Stepwise changes to a minibinder against a polymerase beta nucleotidyltransferase domain

The target is a polymerase beta nucleotidyltransferase domain-containing protein.

Target sequence: MISEKDKEIIIKYSKKYNVSSVILFGSSTRNDRESNDIDIGVKGIEPGLFFDFYAELYKNLSKPVDLIDLSKKSLFSKLVEKRGIRIYGCSCYR

Starting binder, the first reference: KRSKDEIVKALKKKFKKYIKENFGVDIDDDEDDIDGLSPEVREVYREFLRVIKKVLNDDDDDQ

Computed backbone of the complex, before any changes:
């Protein structure tokens, strides 16, 4: 699990870059396994801002970030959306 | 915290992964040849370079 400070940083930059949602996935979602990376997926980011967002997160988070763009539909992106933990987003469905 | 070199290195790796995953093209770290790549790949490369320049030109005194 990521720290509250890292979560707040992710939310801050998600708002700055007006992304639609951010989902935590992979080993970062489990408490019984340490992760060296923070694995997050982003949806709805403007073209040309992905690397800006990545650079800001990489610079400011306590661990290296692995950011993926979930805009393309794939088996992997579906799994991330189903199994991941949404930490920022406008999806209001329960 | 992370140095400019670490951030640039991470950006290069991420760009290479992004291009491979989205376009199926392998680009070496030392290769700046984008010959035969689509206009979409070229635009992503331009955005990547802009971010690299921003990181290198940024004053890190505040960090």

All structures and outcomes here are computed predictions, and none comes from an experiment.

The first step is E6I/A10I/K14F. Binder E6 grazes target Y58, and A10 rests on target Y54 and Y58. K14 lies against target F50, F51, Y54 and L67, pairs with D66 and hydrogen-bonds to the L67 backbone. Applied to this binder, the replacements are predicted to be highly detrimental to binding, and no reliable pose emerges. Phenylalanine cannot make lysine's polar bonds, and isoleucine may crowd position 10.

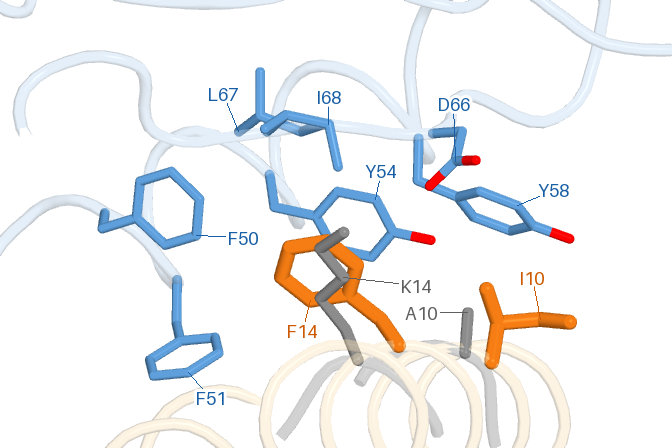
K14F and A10I near target F51, Y54, Y58 and L67, with old side chains gray, new ones orange and target residues blue. Only one of the repeated predictions is pictured each time, with dashes for its possible hydrogen bonds; only those that persist from model to model count as bonds in the text.

In R2G/A10K/F15N/R50I, binder R2 starts out bonded to the target backbone at Y58, L61 and S62, A10 meets both tyrosines, F15 touches target F51, and R50 engages target G48 and D52. The predicted outcome is a large loss of binding, with no dependable placement. Removing two arginines and an aromatic contact together leaves several possible causes.

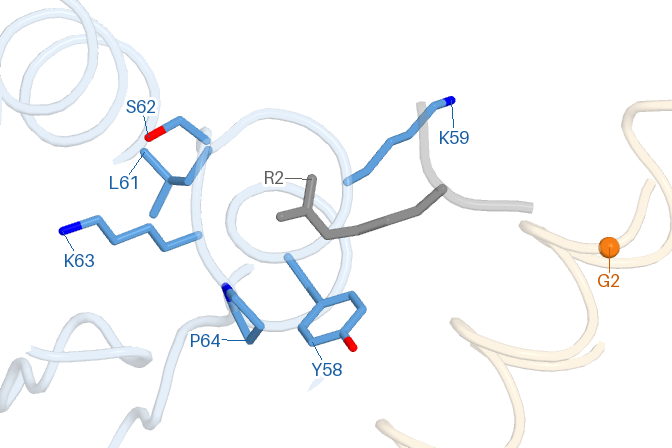
R2G, laid onto the reference pose, near target Y58, L61 and S62.

Next comes R2Y/Y18L/E47S/K54V. Besides R2, this alters binder Y18, on target F50 and F51; E47, on target G48; and K54, which brushes target Y17, D52 and E56. Modelled binding is sharply diminished and the pose is uncertain. Leucine may cover the two phenylalanines less well than a tyrosine ring.

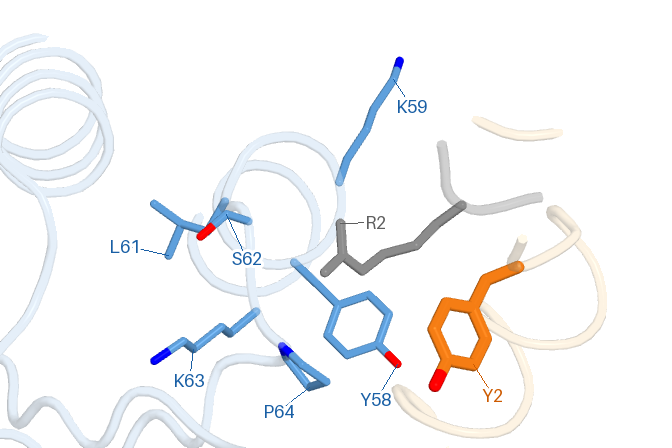
R2Y, laid onto the reference pose, near target Y58, L61 and S62.

A10L/F48Y/K54N changes the alanine facing the target tyrosines and two marginal contacts, binder F48 near target F51 and binder K54. Per the model, this probably lowers affinity greatly, and the complex is not confidently placed. A third larger residue at position 10 suggests that space there is tight.

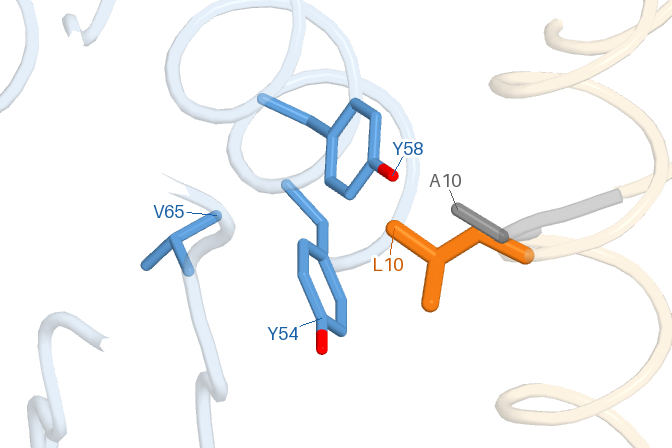
A10L beside target Y54, Y58 and V65.

E6N/L11D/F48I/R50Q involves the peripheral E6 and F48, the bonding R50, and L11, which sits in the binder's first helix against target F51, Y54 and A55. Bearing these replacements, the binder is expected to bind far less strongly, with no credible pose. Aspartate would put a charge against a nonpolar surface, a likely contributor.

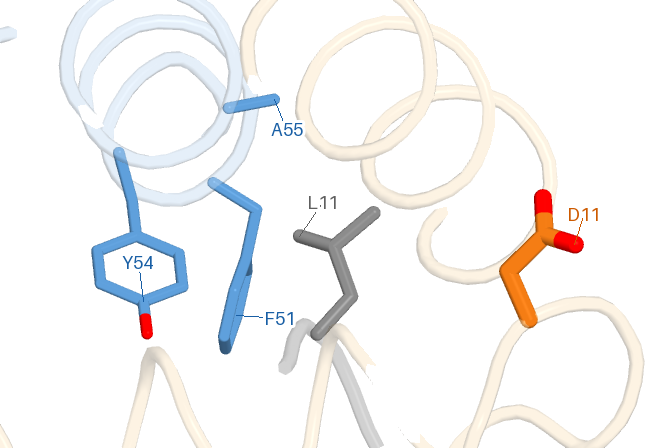
L11D, laid onto the reference pose, by target F51, Y54 and A55.

In A10L/F15V/K17L/E47K, the original residues meet the target tyrosines, F51, D66 (faintly) and G48, respectively. The set is predicted to be very damaging to binding and yields no trustworthy pose. Crowding at position 10 may again matter, as may the smaller side chain at 15.

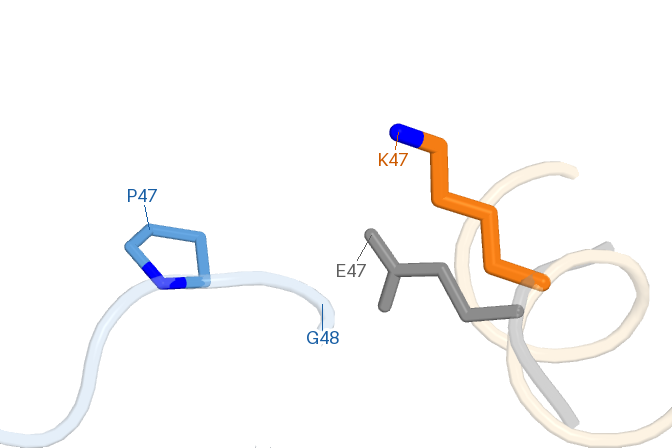
E47K, laid onto the reference pose, beside target P47 and G48.

R2P/K14Q/E47F replaces the backbone-bonding arginine, the lysine paired with target D66, and the glutamate over target G48. The computed outcome is a gain in binding, and this variant becomes the reference. Binder P2 lies on target Y58 and K59, while F47 covers target P47 and G48, a flat patch that plausibly suits a ring. Q14 gives up the salt bridge but keeps the packing and the bond to target L67. Which replacement helps most is unresolved.

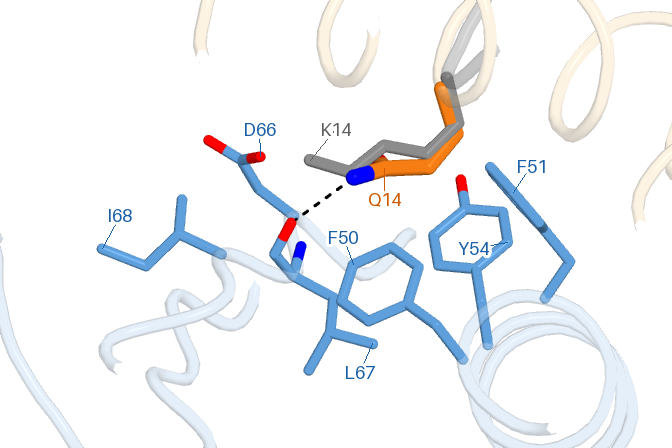
K14Q among target F50, F51, Y54, D66 and L67.

The following step, L11D/E21W/F47H/F48Y, alters the central leucine, E21 (whose backbone bonds to target K72), the new F47, and F48, now against target F51. Predicted binding is diminished. Binder W21 reaches target I68, S74 and F76 and bonds to the D69 backbone, and Y48 still meets F51. However, D11 retains only target Y54 and H47 only target G48, so the added rim contacts apparently cannot offset lost nonpolar packing.

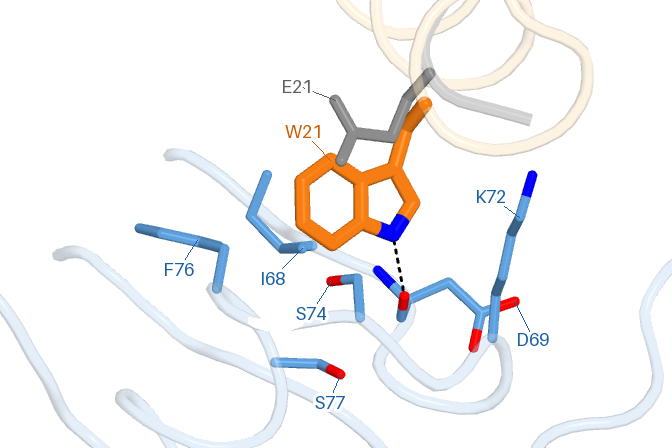
E21W near target I68, D69, S74 and F76.

P2K/I7V/E21F changes two residues on target Y58 and K59, along with the glutamate by target K72. The model suggests that affinity probably stays about the same, so the reference stands. Binder K2 bonds to the target backbone at Y58 and L61, V7 keeps both contacts, and F21 trades K72 for target I68 and F76. These exchanges may simply balance.

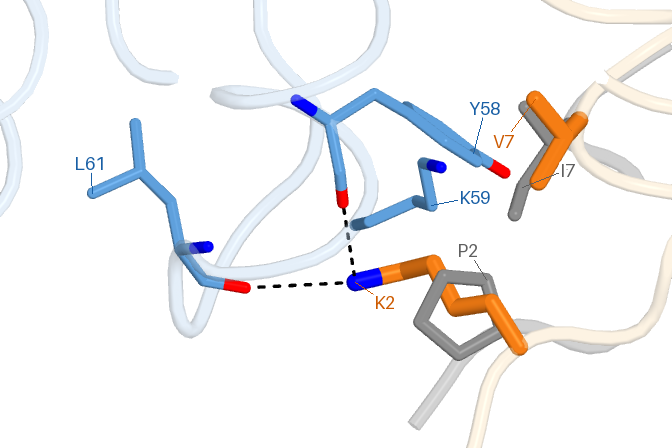
P2K and I7V beside target Y58, K59 and L61.

In K1G/F48M/V51A/D58E, binder K1 and D58 only skim target K59, F48 touches target F51, and V51 touches target F51 and D52. With these replacements the binder is predicted to bind more strongly, and it becomes the reference. G1 makes no lasting contact, M48 and A51 keep their partners, and the longer E58 forms a salt bridge with target K59. Binder F47 now reaches target F51, and binder K54 meets target D52. Slimmer side chains may let the second helix settle closer.

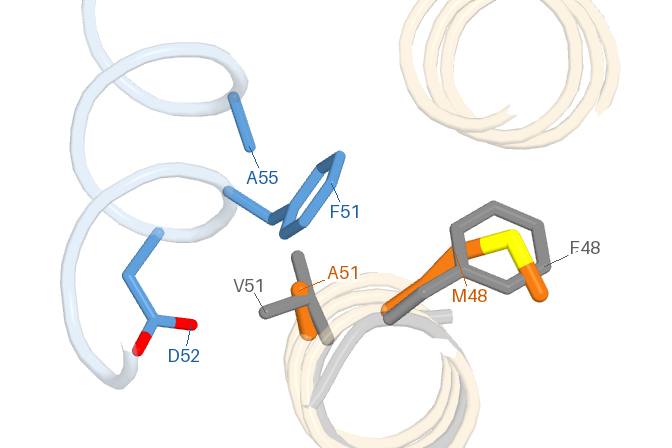
V51A and F48M against target F51, D52 and A55.

P2F/E6L/F47Q replaces the proline on target Y58 and K59, the glutamate near Y58, and the ring spanning target P47, G48 and F51. This is predicted to be detrimental to binding. Binder F2 spreads over target Y58, S62, K63 and P64, L6 has no stable partner, and Q47 keeps only G48. Binder I7, Q14 and K54 each lose a contact too, hinting at a shifted fit.

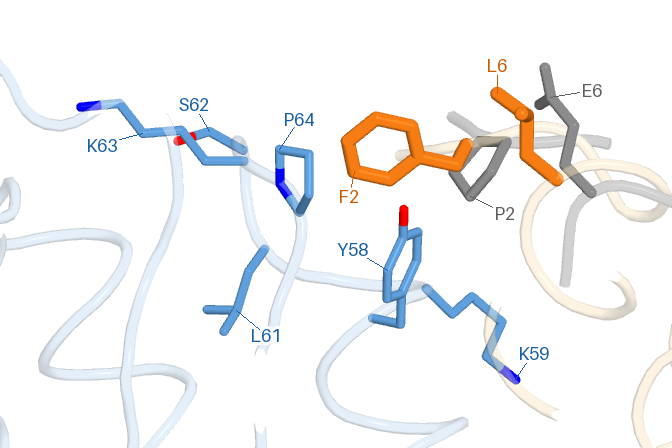
P2F and E6L near target Y58, K59, S62 and P64.

I7T/D35S/F47D/I52V alters I7, on target Y58 and K59, the same F47, and two residues without regular target contact. The modelled outcome is no real change in binding, and the reference is kept. T7, branched like isoleucine, holds both contacts, while S35 and V52 stay out of the interface. D47 touches only target G48, so the ring at 47 seems dispensable here, and the contacts do not explain why.

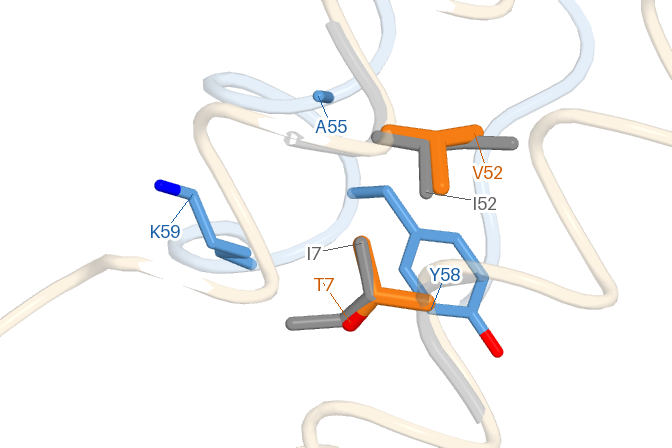
I7T and I52V, shown with target A55, Y58 and K59.

In E6S/Q14H/A51E, binder E6 is peripheral, Q14 meets the target aromatics and the L67 backbone, and A51 faces target F51 and D52. Predicted binding is greatly diminished, without a convincing pose. Glutamate could both crowd and repel target D52, and histidine may not reproduce glutamine's hydrogen bond.

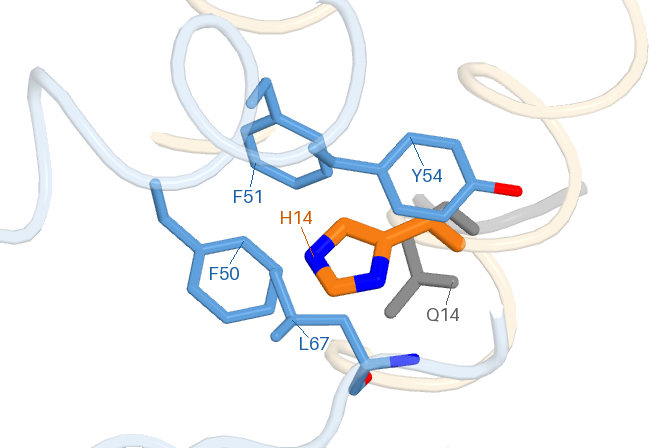
Q14H, laid onto the reference pose, among target F50, F51, Y54 and L67.

I7V/Q14P/V44A/F47Y revisits I7, Q14 and F47 and includes V44, which touches target F51. Per the model, it probably reduces affinity severely. Binder Y47 bonds to the target backbone from P47 to L49, and V55 gains contacts, but V7 keeps only target Y58, P14 keeps only target Y54, and A44 loses F51. Binder A10, L11 and Y18 also shed contacts, plausibly because proline distorts the first helix.

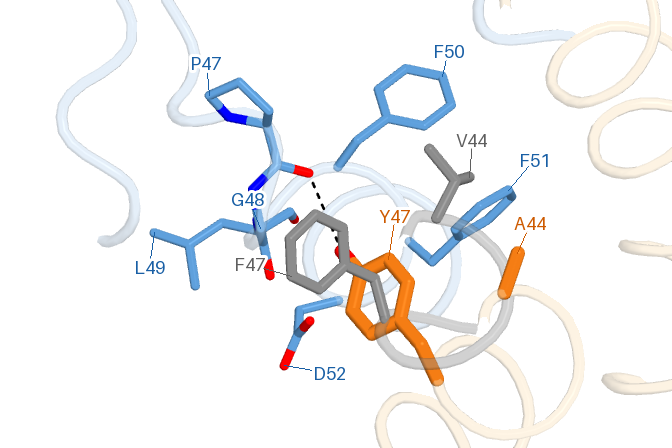
F47Y and V44A near target P47, G48, L49 and F51.

I7V/D29E/V44M/I52A changes I7 and V44 again, with two residues that make no persistent target contact. The binder is now expected to bind more strongly and becomes the reference. V7 holds target Y58 and K59, M44 meets target F51, and E29 and A52 stay clear. Binder N22 regains packing on target K72, while Q14, F47 and K54 each lose a packing contact. Flexible methionine may fit F51 better, but the contacts give no clear explanation.

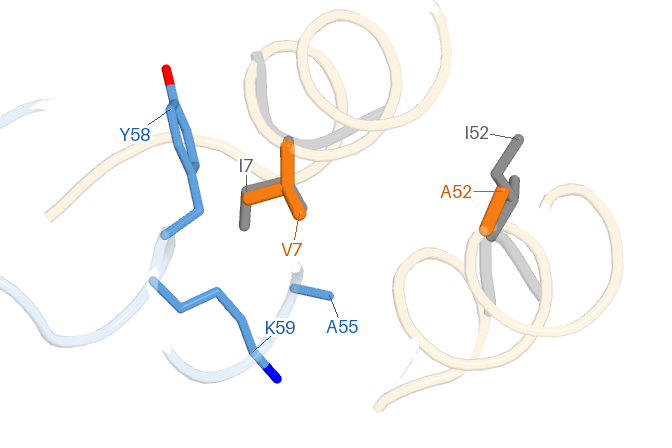
I7V and I52A, shown with target A55, Y58 and K59.

In V7D/N22Y/F47V/K54H, binder V7 touches target Y58 and K59, N22 holds target K72, F47 covers target P47 and G48, and K54 pairs with target D52. The replacements are predicted to be strongly unfavorable for binding, leaving no secure pose. A charge against the Y58 ring and a weakened ion pair are plausible causes.

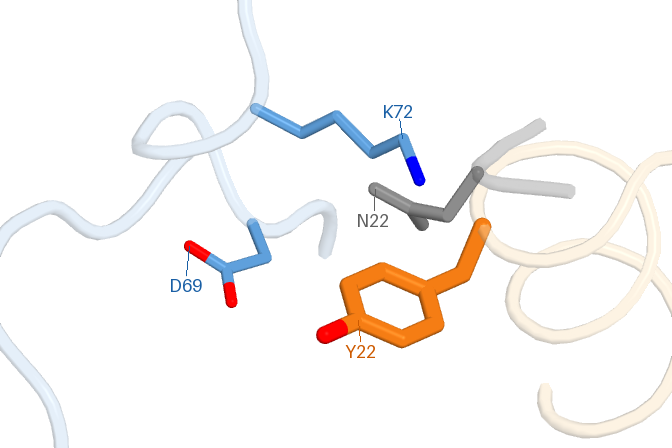
N22Y beside target D69 and K72.

L11I/Q14V/F47L/A51Y alters F47 and three binder residues surrounding target F51. The computed outcome is a major loss of binding, and the pose is unresolved. Valine cannot supply the side-chain bond to target L67, and tyrosine probably overfills position 51.

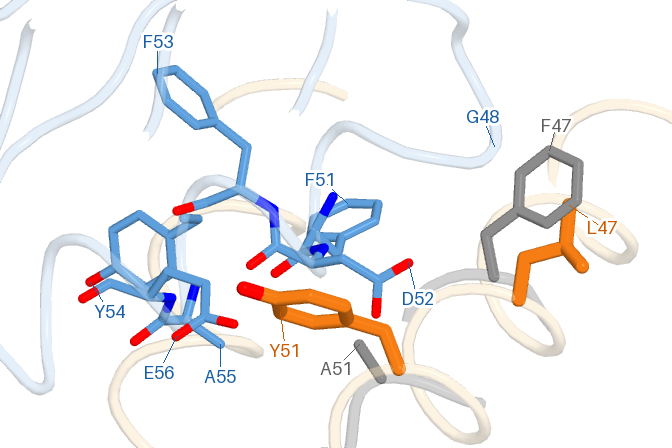
A51Y and F47L, laid onto the reference pose, near target G48, F51 and D52.

V7K/A10Y/Q14L/A51H replaces three small residues, facing target Y58, Y54 and F51, and the glutamine bonded to target L67. Modelled binding is steeply diminished, with no reliable placement. Added bulk at close contacts and a missing hydrogen bond could each contribute.

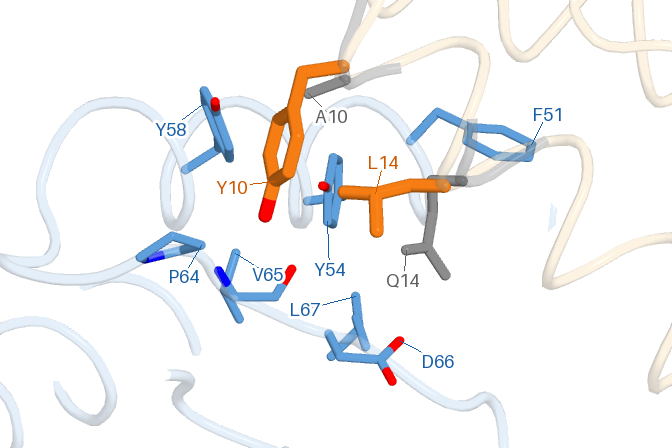
Q14L and A10Y, laid onto the reference pose, near target Y54, Y58 and L67.

The best design is the reference produced by I7V/D29E/V44M/I52A, which also carries R2P/K14Q/E47F and K1G/F48M/V51A/D58E. Its modelled interface is confident, and it is predicted to bind far better than the start.

Final sequence: GPSKDEVVKALKKQFKKYIKENFGVDIDEDEDDIDGLSPEVREMYRFMLRAAKKVLNEDDDDQ

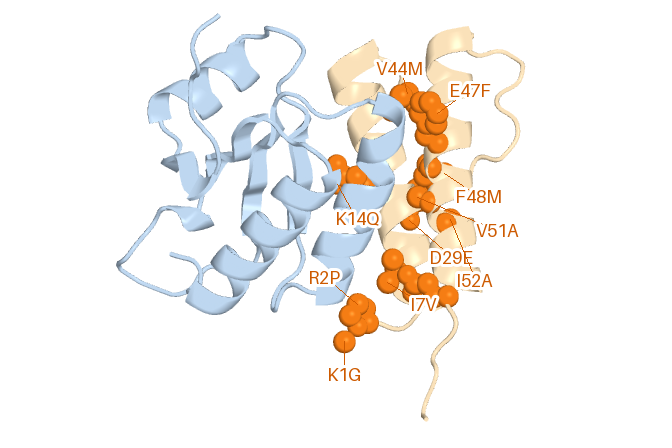
The final complex, with the target pale blue, the binder pale orange and side chains that differ from the start as orange spheres.

The predictions favor a binder that covers the target's aromatic face of F50, F51, Y54 and Y58. Binder L11, F15, Y18, M44 and M48 surround target F51 with nonpolar or aromatic side chains. Position 10 is best left as alanine, position 51 small, and position 7 branched and uncharged. Position 14 favors a long polar side chain, glutamine or lysine, that can bond to the target L67 backbone. Proline at 2 and phenylalanine at 47 fit the edges, though neither appears essential.

Around this core, the favored design pairs binder K17, K54 and E58 with target D66, D52 and K59, while binder Y18, N22 and R50 hydrogen-bond to target D69, K72 and G48. The predictions disfavor bulk at 10 or 51, charge at 7 or 11, and rings, proline or nonpolar residues at 14. Because replacements always came in groups, these preferences are inferences from recurring patterns.